Substitutions in an antibody Fv modelled against the YdaS antitoxin

The target is the YdaS antitoxin of the YdaST toxin-antitoxin system from Burkholderiales.

Target sequence: MDQFANTVIDRLGGTSAVARICECKPPSVHQWRTDGIPKPRLQFLRVAYPKAFEGLDHLKPAQPVAA

Starting Fv, numbered sequentially along each chain: VH: QVQLPESGPRLVKPSETLSLTCSVSGESVSNSLSAWTWIRQHPGKGLEWIGNIFHKGVPVYSPSLKTRLTISIDTSKNQFYLRLNSATAADTAVYYCARIGGVGGPKDYDYYIMDVWGQGTTVTVSS VL: DIVMTQSPLSLPVTPGEPASISCRSSQSLLDYKGNNDLDWYLQKPGQSPQLLIYLASKRASGVPDRFSGSGSGTYFTLKISRVEAEDVGVYYCMQTVQPLYTFGQGTKVEIK

In silico complex, binder last:
Amino acid sequence: MDQFANTVIDRLGGTSAVARICECKPPSVHQWRTDGIPKPRLQFLRVAYPKAFEGLDHLKPAQPVAA
Amino acid sequence: QVQLPESGPRLVKPSETLSLTCSVSGESVSNSLSAWTWIRQHPGKGLEWIGNIFHKGVPVYSPSLKTRLTISIDTSKNQFYLRLNSATAADTAVYYCARIGGVGGPKDYDYYIMDVWGQGTTVTVSS
Amino acid sequence: DIVMTQSPLSLPVTPGEPASISCRSSQSLLDYKGNNDLDWYLQKPGQSPQLLIYLASKRASGVPDRFSGSGSGTYFTLKISRVEAEDVGVYYCMQTVQPLYTFGQGTKVEIK
């Protein structure tokens, strides 16, 4: 479960709304709730709908552990 | 096979608008899986990103150029454009357009790359 | 802005020998999914740039396996295991973690 993706999708009006915005199928967007928003879609959404991303800086990528 | 020839005036006078066209063939400029970009290269220097434009005509600009820069799409002509107002000699460069296409992912792309480039067009800003 | 700094800026090579180019970023290039958003391009003399490596380590289609990329966070390396004459040109790293995408200054690889 990707909390960042879920928050953005919900702020944009849910799975069907984001699918319409990105011109893709709703099951793909539903899967993003688990796998995260693909970078190509994320780059578009950040510039087209910047308000959906406000206050989310605390959601950072995991830091690698040295092998 | 996607192709991206650049075109426009090769000489621009200072204070005038630098205007370039990228003519896209082999793919629609409105494809939601692609984005389109302008890159420039000053004489004897490296590459500089200018900006992108996504489907639905949403642009992203380099902050250093943002106040003078417009990037736009015309879906009926299958073209996208660069307009840089108030040109100076510092805008002299080779200008490239490129497609930002996706790679990876089982159902959607995981990453964008600049996978197809135009041949470049030289623009000189001089009196 | 994320500043990308390449080293060396000029790299004379002998064909058949290995070559290595480094790229440092002023900020981490890890995206929120943990990928390193760092790409490598080659501009051969008189040509447009072409993609070599994306996501720090993945070879683009058609790129020979003598090219490899590695690194994480703020330090990345492009290696050519055995340089060929066709590998001359200027190599650029580029970050795509933020919309203000930036290139390194370039590394000119030439036959000595």

All structures and effects described here come from computational prediction, and no binding has been measured.

With VH D110→Y and VL D37→S, the binder is predicted to bind much less readily than the starting Fv, its parent. In the parent, VH D110 only grazes target K39 and P40, whereas VL D37 forms a salt bridge with K39. Serine cannot supply that charge, and tyrosine adds bulk nearby. Either could be responsible, but the design yields no reliable pose to inspect.

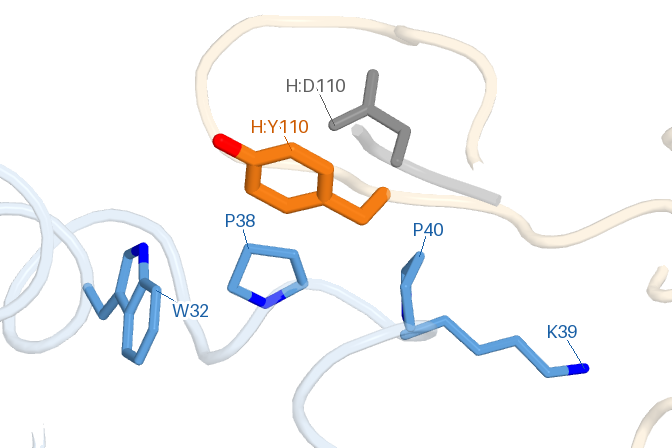
VH D110→Y overlaid on the parent's pose near target W32, P38, K39 and P40, with the old side chain gray, the new one orange and target residues blue. Throughout, dashed lines are the polar contacts of just the one model drawn; a bond that most other predictions lack is treated as absent in the text.

The next design carries VH F54→N and VL L30→I, and the predicted effect is strongly unfavorable. VH F54 lies against target Q43, F44 and V47, while VL L30 only brushes target P64. Again no dependable pose emerges. Trading an aromatic ring for a small amide on a largely nonpolar patch is the likelier cause, although the pair is not separated.

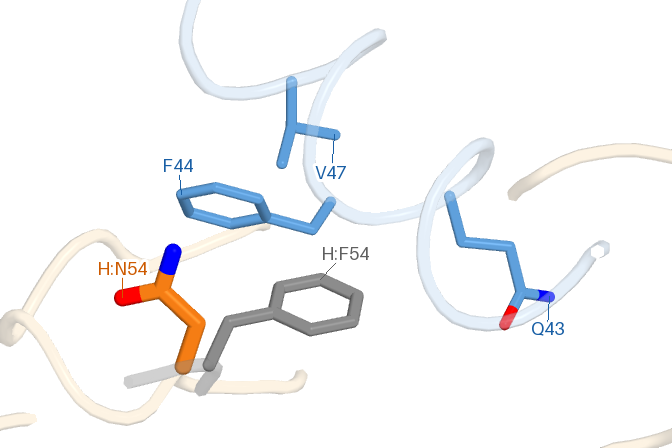
VH F54→N overlaid on the parent's pose beside target Q43, F44 and V47.

When VH H55→F and VL Q98→R are evaluated together, the computed call is strongly favorable. VH H55 packs against target F44; phenylalanine also reaches C22 and E23. VL Q98 has no persistent contact, and arginine just reaches target Q43. Nearby, VH S32 and L33 engage target R41, and VH K56 trades its salt bridge with target E23 for a hydrogen bond to the I21 backbone. The gain may reflect this broader resettling as much as either side chain. This design becomes the parent.

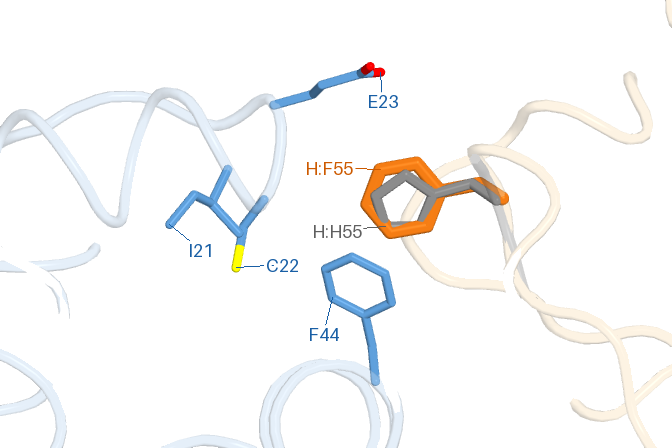
VH H55→F beside target I21, C22, E23 and F44.

After VH Y112→E and VL T96→S, the binder is expected to bind more readily. VH Y112 rests on target P40 and Q43, whereas glutamate rests on K39 and P40, bringing a negative charge toward the lysine, though no salt bridge appears. VL S96 keeps threonine's backbone hydrogen bonds to target K39 and Q43 and adds a bond to K39. Smaller polar residues may fit better here, and both are carried forward.

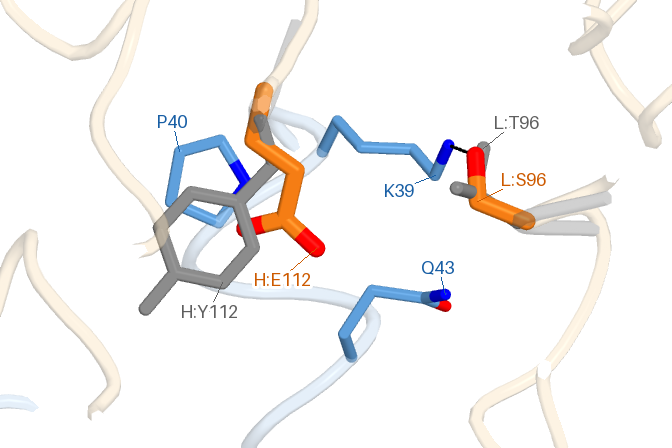
VH Y112→E and VL T96→S around target K39, P40 and Q43.

For VH F55→Q, V60→L and E112→Y with VL N35→D, the modelled effect is strongly unfavorable. VH Q55 retains target F44 but loses C22 and E23, and the restored VH Y112 keeps P40 but loses K39. VL D35 lacks asparagine's hydrogen bond to the target V65 backbone, plausibly because a carboxylate cannot donate one. VH L60 still covers target V47. With losses at several sites, no single substitution can be blamed.

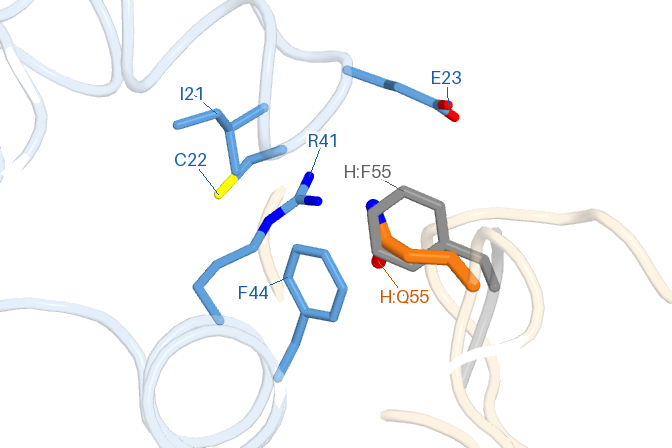
VH F55→Q among target I21, C22, E23, R41 and F44.

VH F55→M and V60→Y are assessed next, and the predicted call is neutral. Methionine covers target C22, E23 and F44 as phenylalanine does, suggesting that a ring is not required. Tyrosine takes over valine's contact with target V47, although VH V58 loses its own. The parent is retained.

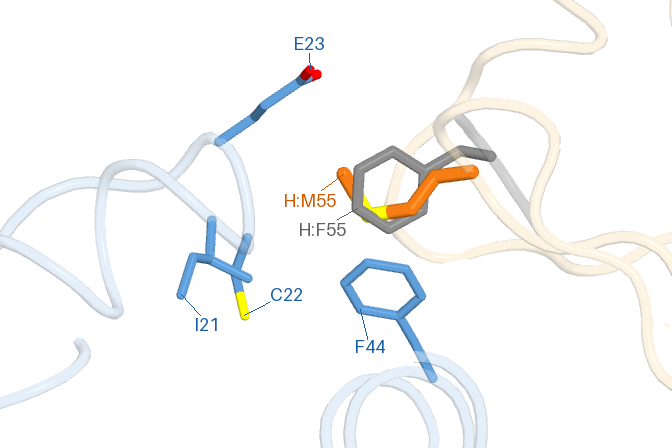
VH F55→M beside target I21, C22, E23 and F44.

Given VH P59→L and D108→P, the binder is predicted to bind less readily. Either residue at VH 59 only skims target V47. VH P108 keeps the contact with target P38 but gives up aspartate's salt bridge to R41, and VH Y109 slips off target P40. The missing charge may matter, but moving prolines also changes the backbone freedom of both loops.

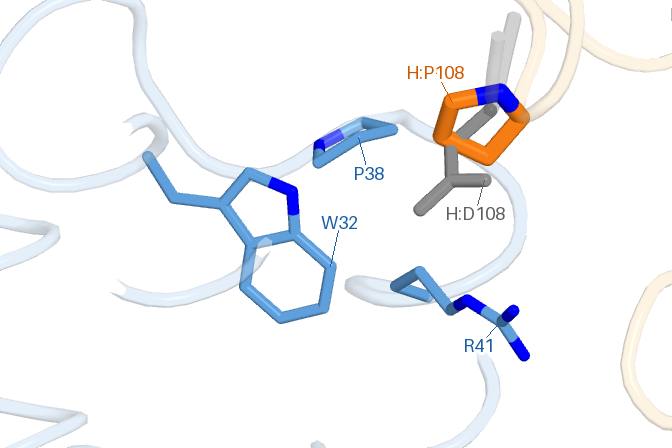
VH D108→P near target W32, P38 and R41.

The design with VL V97→Y and P99→H has a neutral computed effect. VL V97 lightly touches target K39 and Q43, whereas tyrosine hydrogen bonds to K60. Histidine, however, loosens the packing that VL P99 makes against target Q43, R46 and V47. Gain and loss may cancel, and neither substitution is kept.

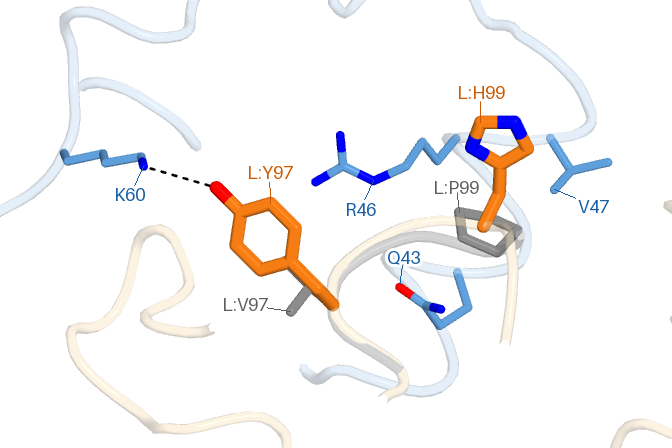
VL V97→Y and P99→H near target Q43, R46, V47 and K60.

On evaluation of VH F54→Y and Y109→N, the predicted call is neutral. Tyrosine preserves the ring's packing against target Q43, F44 and V47. VH N109 leaves target P40 and only grazes P38, and the salt bridge from VH D108 to target R41 disappears. These CDR-H3 contacts seem dispensable here, and the parent stays.

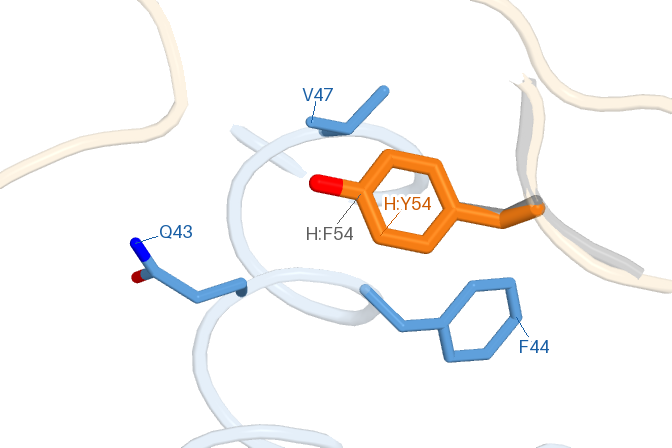
VH F54→Y against target Q43, F44 and V47.

Carrying VH Y111→V and VL Y32→N, the binder is expected to bind much less readily. VL Y32 packs against target D2, F4, L42 and P61 and hydrogen bonds to D2 and the I37 backbone. The shorter asparagine retains only F4. VH 111 has marginal contacts before and after, so the lost VL ring is the more evident explanation, though an indirect cost from valine remains possible.

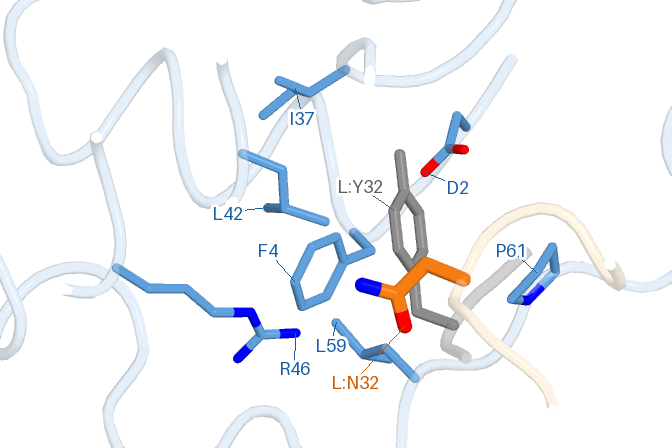
VL Y32→N among target D2, F4, I37, L42, R46, L59 and P61.

For VH P59→M and D108→G, the modelled effect is neutral. VH 59 remains at the fringe of target V47. Glycine gives up both target P38 and the R41 salt bridge, but VH Y109 moves onto P38 and VH D110 gains a backbone hydrogen bond to target K39. A flexible loop may compensate, which suggests that lost charge alone does not explain the P108 design. The parent is unchanged.

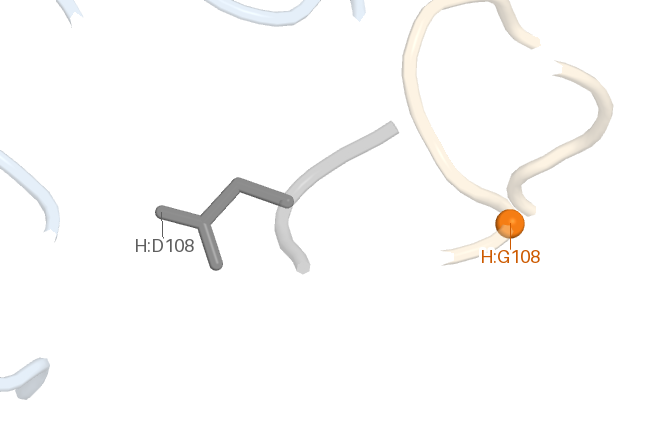
VH D108→G, with the parent laid onto the new pose and no target residue close enough to draw.

VH L33→Q and Y111→M are tested together, and the computed call is strongly unfavorable. Glutamine largely loses leucine's packing against target R41, and neighboring VH S32 loses its hydrogen bonds to R41 and the C22 backbone while gaining one to the E23 backbone. Methionine, like tyrosine, only brushes target K39 and P40. Disturbed CDR-H1 contacts could explain the result, but both designs lacking a ring at VH 111 fare badly, so that ring may support its loop.

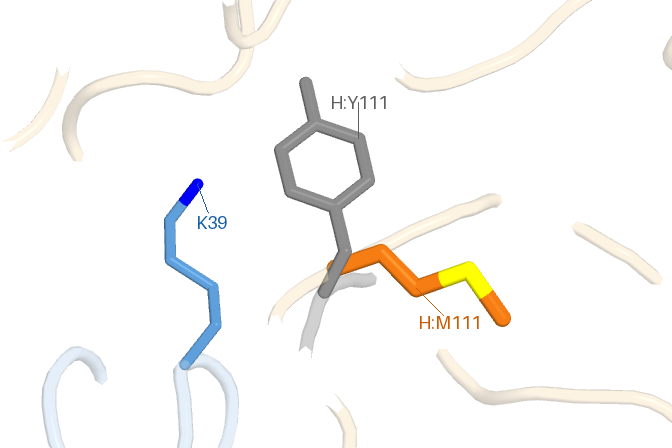
VH Y111→M near target K39.

With VH F54→Y, F55→H and E112→T plus VL Y101→I, the binder is predicted to bind more readily. VH Y54 keeps target Q43, F44 and V47. Histidine, restored at VH 55, gives up target C22 but keeps E23 and F44 and hydrogen bonds to the I21 backbone. VH T112 holds target K39 and P40 without a charge. VL I101 loses tyrosine's hydrogen bond to target Q43, while VL R98 gains a backbone bond to Q43 and a salt bridge to D57, despite nearing the positive R46. Credit cannot be divided, and the whole set passes into the new parent.

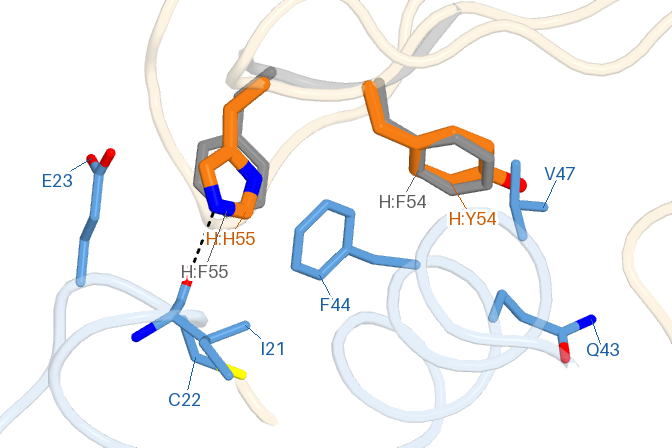
VH F54→Y and F55→H beside target I21, C22, E23, Q43, F44 and V47.

The combination of VH S32→I and Y109→Q has an unfavorable predicted effect. Isoleucine still touches target E23 but, lacking a hydroxyl, loses serine's hydrogen bonds to R41 and the C22 backbone. VH Q109 loses the backbone bond that Y109 makes to target K39, and VH H55 loses I21 and E23. Since an amide at VH 109 is tolerated in an earlier design, the serine is the stronger suspect.

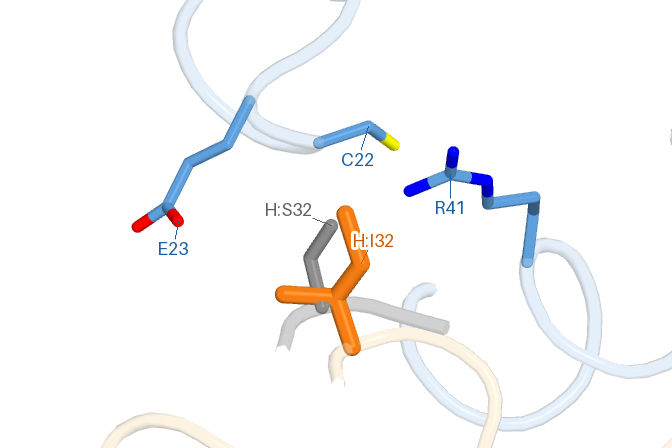
VH S32→I beside target C22, E23 and R41.

When VH Y111→H and VL D31→N are evaluated, the computed call is neutral. Histidine keeps a ring and turns a glancing contact with target K39 into a hydrogen bond, while VL 31 loses its slight contact with that lysine. VH D108 exchanges its salt bridge to target R41 for a hydrogen bond to W32. These trades appear to balance, and the parent stands.

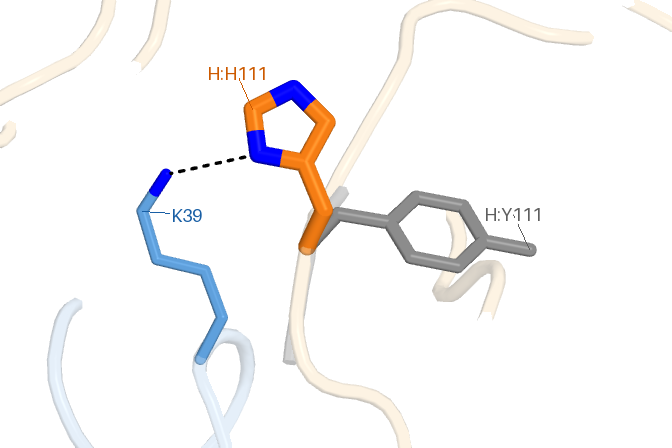
VH Y111→H near target K39.

The best design overall therefore carries VH F54→Y and Y112→T with VL T96→S, Q98→R and Y101→I, and VH 55 is histidine again. It has a confidently modelled interface and is predicted to bind much better than the starting Fv.

Final sequence: VH: QVQLPESGPRLVKPSETLSLTCSVSGESVSNSLSAWTWIRQHPGKGLEWIGNIYHKGVPVYSPSLKTRLTISIDTSKNQFYLRLNSATAADTAVYYCARIGGVGGPKDYDYTIMDVWGQGTTVTVSS VL: DIVMTQSPLSLPVTPGEPASISCRSSQSLLDYKGNNDLDWYLQKPGQSPQLLIYLASKRASGVPDRFSGSGSGTYFTLKISRVEAEDVGVYYCMQSVRPLITFGQGTKVEIK

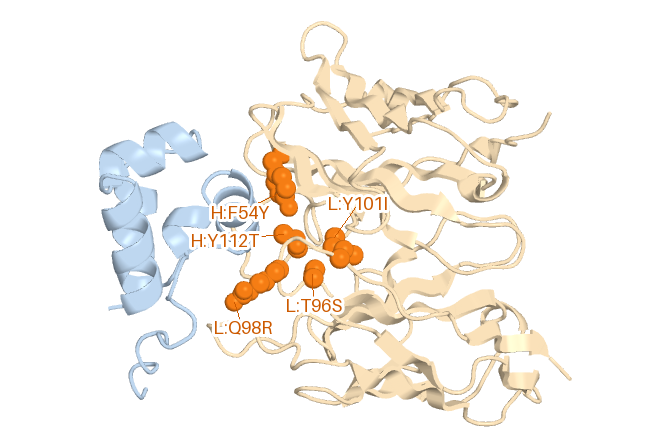
The final complex, with the target pale blue, the binder pale orange and side chains that differ from the start as orange spheres.

The predictions favor aromatic side chains at VH 54, over target Q43, F44 and V47, and at VL 32, against target F4 and L42. VH 55 accepts histidine, phenylalanine or methionine beside target E23 and F44. Serine at VH 32 and leucine at VH 33 suit target R41. Around target K39, the favored designs have aspartate at VL 37, serine at VL 96, threonine or glutamate at VH 112 and a ring at VH 111, while arginine at VL 98 can reach target D57. The salt bridge from VH D108 appears optional.

The predictions argue against small amides at VH 54 or VL 32, glutamine at VH 33 or 55, isoleucine at VH 32, proline at VH 108 and removal of the acidic pair VH D110 and VL D37. Because every substitution is tested alongside others, these preferences remain inferences from combinations.